Side-chain swaps in a minibinder against a DUF190 domain-containing protein

The target is a DUF190 domain-containing protein from Actinomycetes.

Target sequence: MSGRQLNGPALRLTVLVGDNDLWHHRPLATEIVHRAHAAGLAGASVFHGVEGFGASRMVHSARLLSMSEDLPVAVVIVDEADRVRAFLPQLAELVGRGLVTVEQVEVIGGRPTVGESGE

Starting binder sequence: SDEIIPNDVTVEVYRIEDGKLKLLEILDLPGELFEIVKNGGILDIVYIPTKEGLKVIITAYDPKTKKLSVAIKFVKYN

This is the structural model for those sequences.
Amino acid sequence: MSGRQLNGPALRLTVLVGDNDLWHHRPLATEIVHRAHAAGLAGASVFHGVEGFGASRMVHSARLLSMSEDLPVAVVIVDEADRVRAFLPQLAELVGRGLVTVEQVEVIGGRPTVGESGE
Amino acid sequence: SDEIIPNDVTVEVYRIEDGKLKLLEILDLPGELFEIVKNGGILDIVYIPTKEGLKVIITAYDPKTKKLSVAIKFVKYN
């Protein structure tokens, strides 16, 4: 059921973990994606090193190093509310220690080309 | 939820401890930013974890006025 088309009301789940967090000697973020896929979720995306700049257009590498000691990896999952909430207990047990945010979103597409599977 | 509100932008923030979710806070969008989104603006939410808590930066862009508005929230880890 991969590639399931998602349109309309959904939840966006973001789990924040450490860059050096491992599951059996492999990156924890990779295992989260695997578990999301096995659970039939529509997709999961991994983001490393959040960078930002203002009017100066400057990227601070020192801020990236500081973030590597915190929770610099985000795994983002968007799916129907019941599927996201059903996944949370498994996610919490797998991650052990981390942060999670959940917010309501509207998946906009209405067209066959709007369907994201894992990146 | 059976609630239908024009402002459906809330953020649930949890900490995972010992494999369990602990709700830290539910953040509501400030009314000023909500009005921008209601009028067709763009909302962005950025999460910055720190040692003491999660910084949440909420930015709303109003395409009519070409202005950005920012709210900064901080959620302590307990």

All structures and binding effects described here are computed by a model, and none is measured.

Step 1 applies T10E/V13I/Y47L to the starting design, the initial template, and predicted affinity is lower. In the template, binder V13 on the first strand and Y47 on the third both rest against target T101, and Y47 also hydrogen bonds to target E103. Binder T10 only grazes the target. Leucine cannot make the tyrosine's hydrogen bond, a plausible cost, but the variant cannot be placed reliably and the three swaps are not separated.

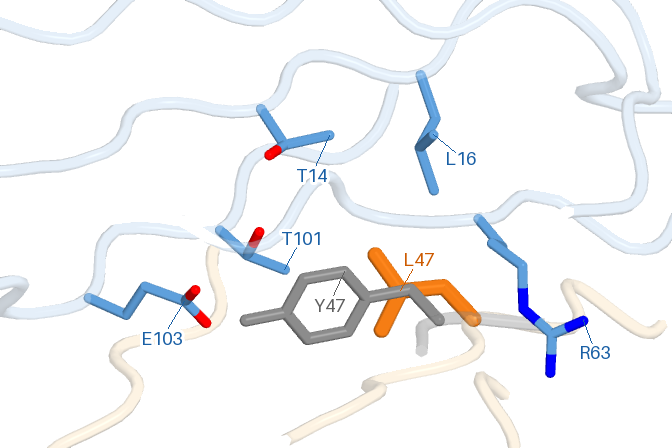
Y47L near target T101 and E103, with the old side chain in gray, the new one in orange and target residues in blue. Throughout, dashed lines are the polar contacts of just the one model drawn; only those that persist from model to model count as bonds in the text.

Step 2, E12D, is expected to hurt. Binder E12, on the first strand, forms a salt bridge with target R85 and a backbone hydrogen bond with target V102. Aspartate keeps the charge but is one methylene shorter, so it may not reach the arginine while the backbone stays paired. This remains an inference, since the model finds no dependable arrangement for the variant.

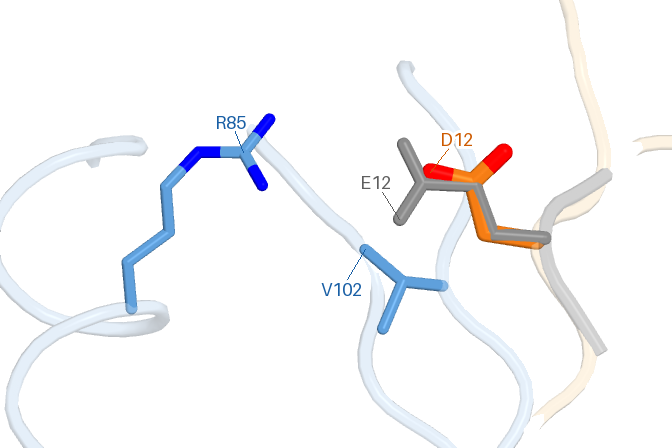
E12D beside target R85 and V102.

In step 3, V11T/E12A/Y14V is expected to give a much weaker binder. Alanine removes the acid that pairs with target R85. Binder Y14 both lies against target V100 and bonds to its backbone, and valine offers far less surface there. Binder V11 has only glancing contact with target T101 through E103. Disturbing two anchors on one strand could explain the large drop, though the new pose is uncertain and no single swap can be blamed.

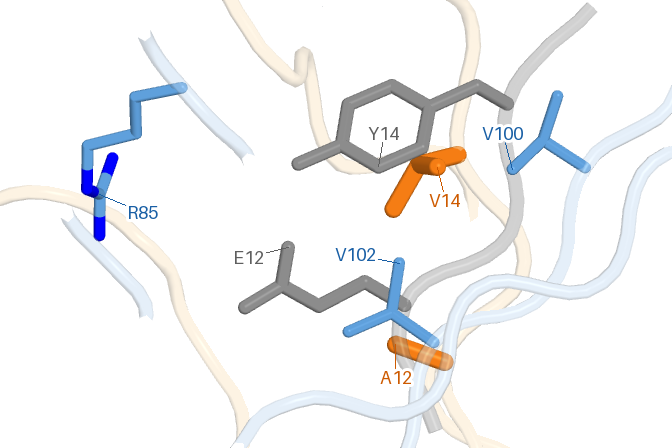
Y14V and E12A with target R85, V100 and V102.

With L54F in step 4, the design is less likely to bind, by the model. Binder L54, on the fourth strand, meets target L99, as do binder R15 and Y77. Phenylalanine is also hydrophobic, but its larger, rigid ring may not fit this shared space. No trustworthy complex is available to check that idea.

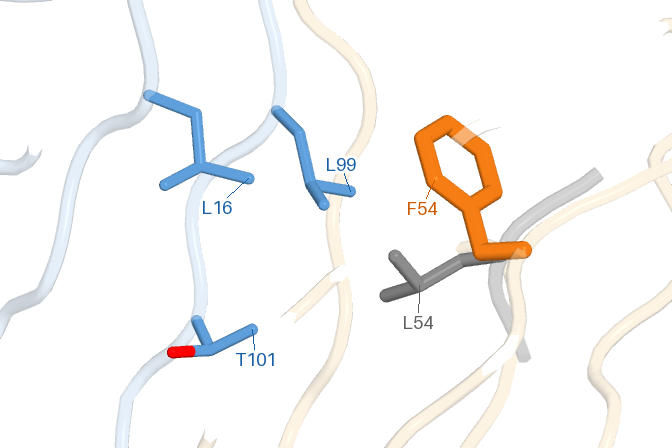
L54F near target L16, L99 and T101.

Step 5, D18E, leaves predicted affinity about the same. This binder loop residue hydrogen bonds to target G96 through the backbone both before and after the swap, so the length of its acidic side chain probably matters little. The starting design remains the template.

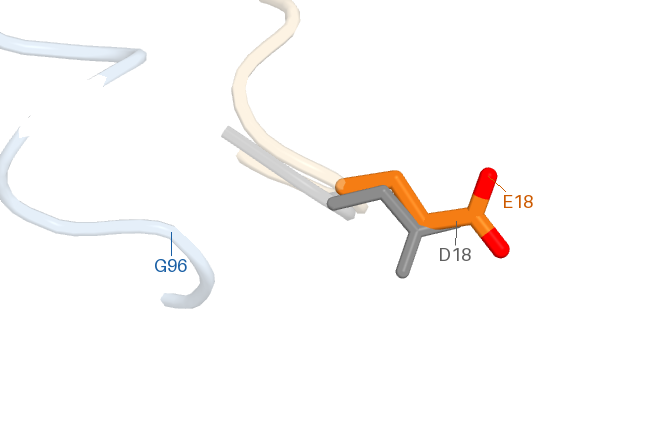
D18E next to target G96.

Step 6 introduces D8A, and predicted affinity is higher. This binder loop position only brushes target Q104 with either side chain, but the binder settles into a different pose. Removing a charge that has no evident partner may ease the loop's approach, although the local contacts do not explain the gain. The D8A variant becomes the template.

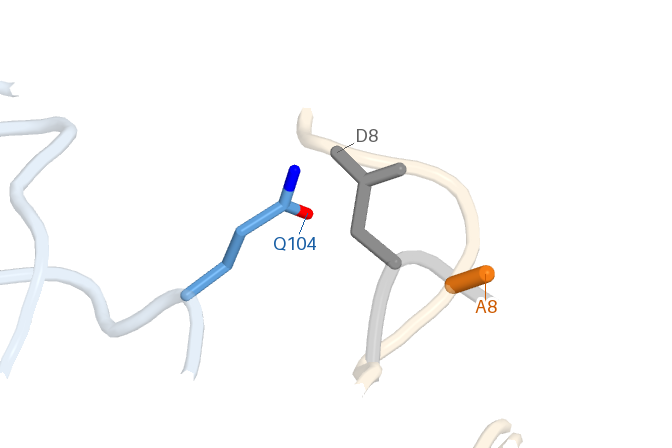
D8A beside target Q104.

K51I, in step 7, is expected to hurt. Binder K51 sits in a loop and lightly touches target M67. Isoleucine might seem a natural partner for methionine, yet it makes no lasting contact with the target, and the binder moves. Losing so faint a contact hardly accounts for the result, and the template keeps its lysine.

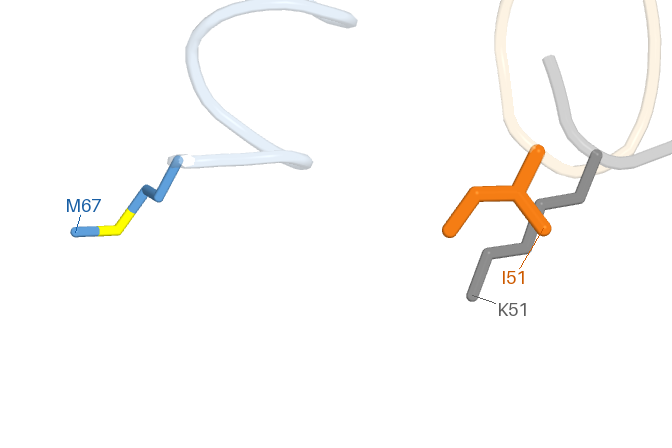
K51I near target M67.

Step 8 makes the swap R15L, which is expected to be neutral. The pose changes, but either residue at this first-strand position lies against target L99. The arginine presumably contributes through the nonpolar stem of its side chain, a role leucine can also fill. The swap is not carried forward.

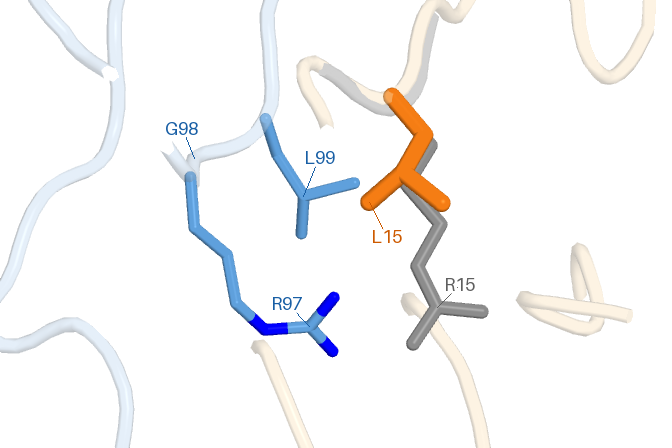
R15L with target R97, G98 and L99.

Step 9 combines E17K/G19Y/T59Q, and the result is expected to be a stronger binder. In the loop after the binder's first strand, G19 offers only a backbone hydrogen bond to target G96. Tyrosine keeps that bond and adds contact with target A92, L94, V95 and G96. Nearby, binder I16 trades its contacts with target A92, G96 and R97 for one with L91. Binder position 17 still just grazes target G96, and position 59 has no consistent contact either way. Covering a largely nonpolar patch with a ring is the likeliest source of the gain, but this step alone cannot establish that. All three swaps enter the template.

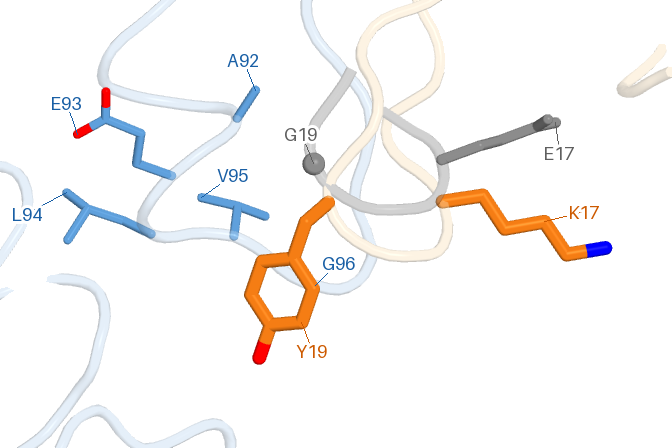
G19Y and E17K alongside target A92 through G96.

In step 10, I4H/I42N/P49Y makes predicted affinity much lower. Binder I4, in a loop, rests on target V78 and V105, and binder I42 skims target H60, while neither polar replacement holds a contact. On the third strand, binder P49 sits against target L71, whereas the bulkier tyrosine only brushes target L64 and P72. The binder moves, and its Y47 loses a hydrogen bond to target T101. Lost hydrophobic contact and crowding may both contribute, and the template is unchanged.

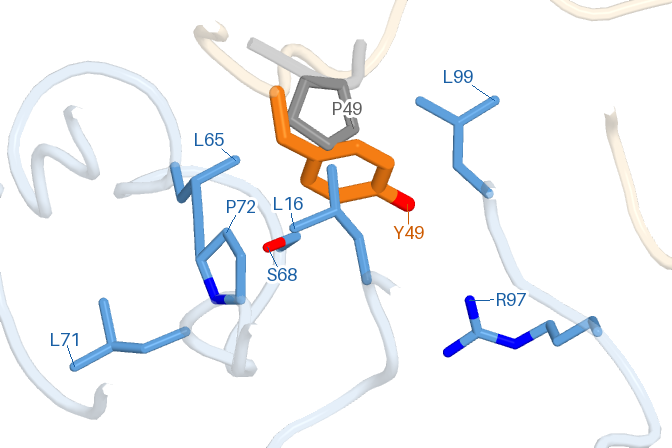
P49Y among target L16, S68, L71 and P72.

Step 11, A8V/Y19G/L21I, yields a design that the model rates less likely to bind. In the template, binder A8 contacts target Q104 and bonds to its backbone, but valine scarcely reaches it. Glycine at binder position 19 gives up the tyrosine's broad contact and, in this variant, the bond to target G96. On the second strand, the swap of binder L21 exchanges target V100 for L88 and A92. The two loop losses could explain the outcome, though their shares are unknown, and none of the swaps is kept.

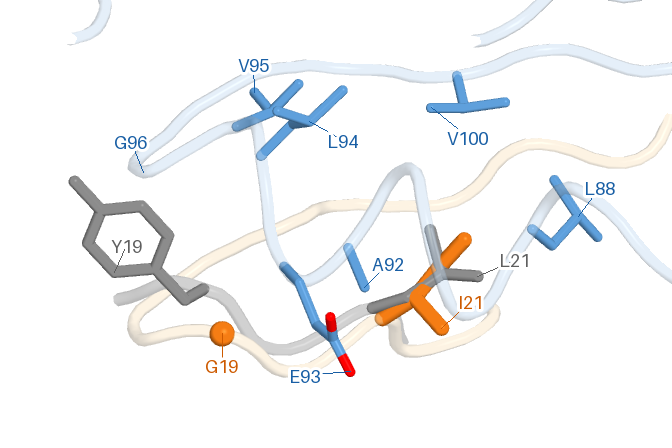
Y19G and L21I near target L88, A92, G96 and V100.

L21H alone, in step 12, lowers predicted affinity. Binder L21 lies against target V100, while histidine turns to target L88 and P89. Its neighbours also adjust: binder I16 loses target L91 and binder Y19 loses target A92, although other contacts form. A polar ring probably suits this hydrophobic surface less well than leucine, which stays.

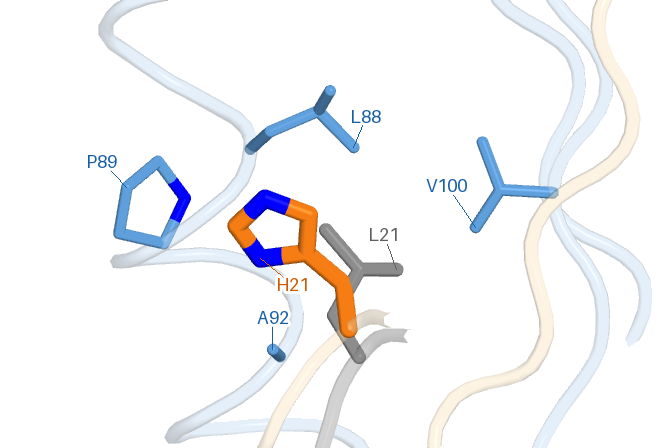
L21H with target L88, P89, A92 and V100.

Step 13 tests V11Y, which is expected to make a weaker binder. Where binder V11 only skirts target T101 through E103, tyrosine presses against E103. Binder P49 gains a backbone hydrogen bond to target S68, but binder Y19 parts from target A92. The large ring may disturb the fit along the strand, so closer contact at one position need not improve the whole. The swap is dropped.

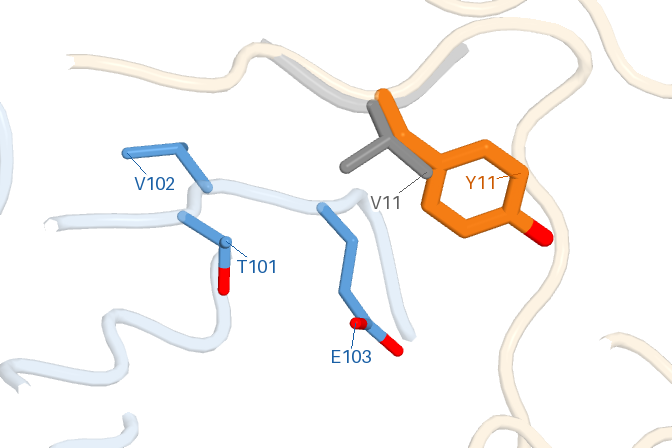
V11Y beside target T101, V102 and E103.

In step 14, I4T/N7Y/L21A is expected to hurt severely. Binder position 4 loses target V78 and V105, and position 7 loses both its contact with target V105 and its hydrogen bond to target E106. Alanine at binder position 21 no longer reaches target V100 and only grazes A92. The binder shifts, plausibly because two separate parts of the interface loosen at once. The effects cannot be apportioned, and the template stands.

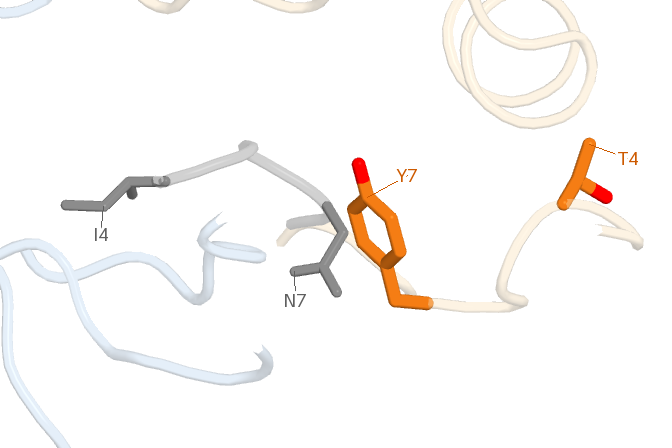
I4T and N7Y, with the old binder laid onto the new pose and no target residue close enough to be drawn.

Predicted affinity is essentially unchanged by A8Y in step 15. Tyrosine stays against target Q104 but lacks the alanine's backbone hydrogen bond, and binder Y19 loses target A92. A small and a large uncharged residue thus fare alike, which suggests that the benefit of D8A comes more from removing aspartate than from reducing size. The template retains alanine.

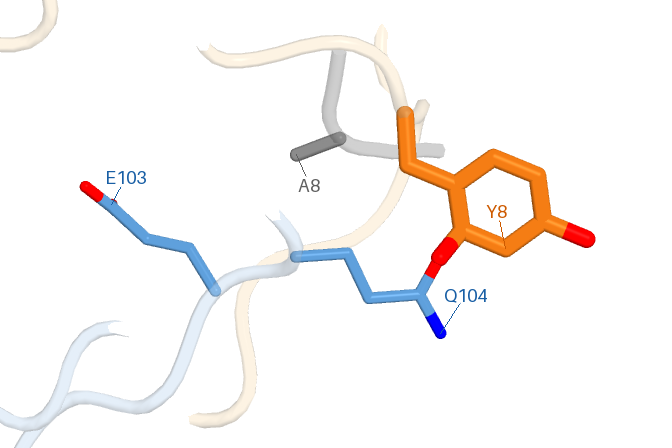
A8Y near target E103 and Q104.

Step 16, V11I, is expected to help. Like valine, isoleucine makes only light contact with target T101, V102 and E103, so the differences lie elsewhere. Binder A8 and I45 both come to rest on target E103, and binder L21 moves from target V100 to L88. Isoleucine keeps the branched shape that favors a strand, and its extra carbon may adjust the seating without the bulk of tyrosine. V11I joins the template.

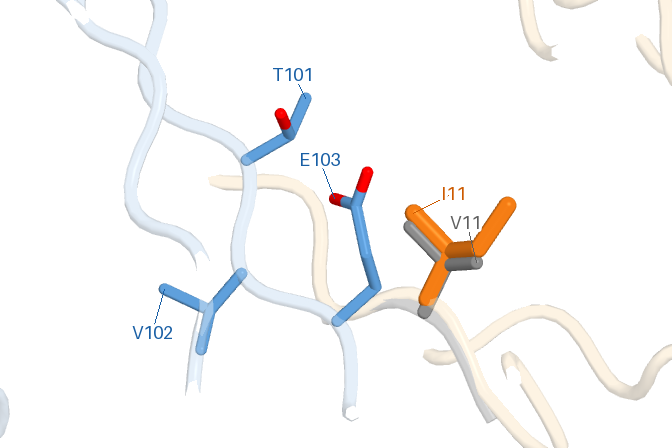
V11I with target T101, V102 and E103.

With N7H in step 17, the design is about as likely to bind as before, by the model. In the current template, binder N7 merely brushes target Q104 and V105. The histidine variant forms a backbone hydrogen bond with target Q104, but this brings no net predicted benefit, and the swap is not adopted.

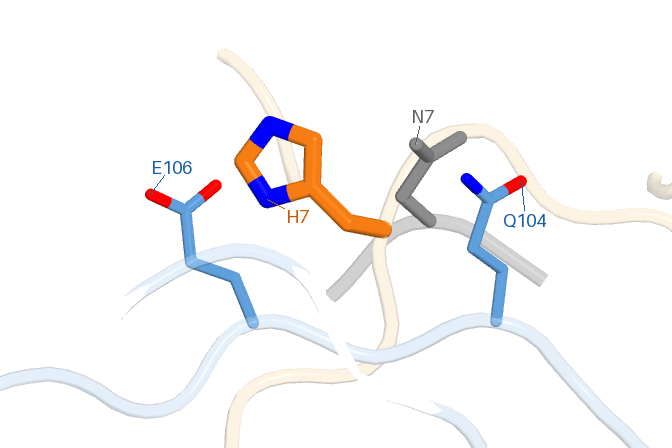
N7H near target Q104 and E106.

Step 18 applies Y19G alone, and predicted affinity is lower. The backbone hydrogen bond to target G96 survives, but the packing against target A92, L94, V95 and G96 disappears. Binder I16 leaves target L91 for A92 and G96, and binder V13 gains contact with target T101, evidently without making up the loss. This isolates the tyrosine as a contributor and supports the reading of step 9. The template keeps Y19.

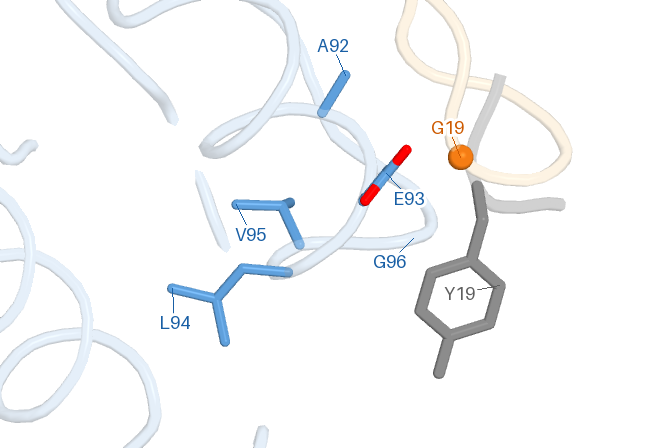
Y19G alongside target A92 through G96.

The best design overall is the template from step 16, which carries D8A/V11I/E17K/G19Y/T59Q. It is expected to be a much stronger binder than the starting design, and its interface is modelled with confidence.

Final binder sequence: SDEIIPNAVTIEVYRIKDYKLKLLEILDLPGELFEIVKNGGILDIVYIPTKEGLKVIIQAYDPKTKKLSVAIKFVKYN

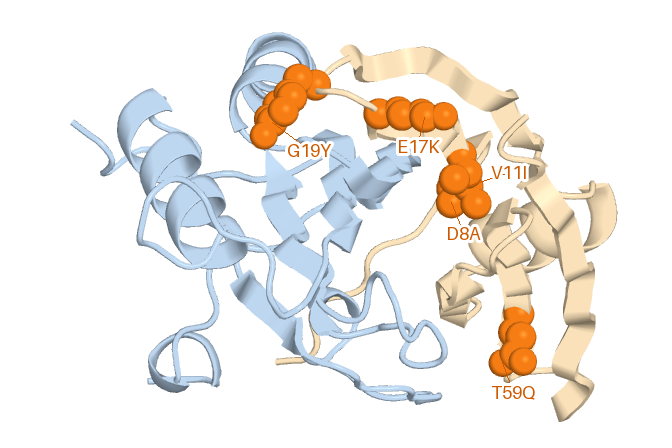
The whole final complex, with the target in pale blue, the binder in pale orange and side chains that differ from the start as orange spheres.

The predictions favor a binder whose first strand and following loop run along the target from G96 to V102, held by backbone hydrogen bonds from binder positions 12, 14, 16, 18 and 19. On this frame they favor a glutamate at 12, long enough to reach target R85, and a tyrosine at 19 to cover target A92 and L94 through G96. Binder Y14, I16 and L21 supply nonpolar surface for target L88, L91, V95 and V100. Across the sheet, binder R15, L54 and Y77 meet target L99, binder Y47 hydrogen bonds to target T101 and E103, and binder P49 fits against target L16, S68 and L71. The case for binder Y14, Y47 and P49 rests on contacts and combined swaps, and that for I16 and Y77 on contacts alone.

At the margins, the model prefers isoleucine at binder position 11 and an uncharged residue at 8, and it tolerates the single swaps tried at 7, 15 and 18. It disfavors shortening the acid at 12, removing the ring at 19, placing histidine at 21 or isoleucine at 51, and introducing aromatic bulk at 11 or 54. Polar replacements for binder I4 also warrant caution, since both appear in combinations with much lower predicted affinity.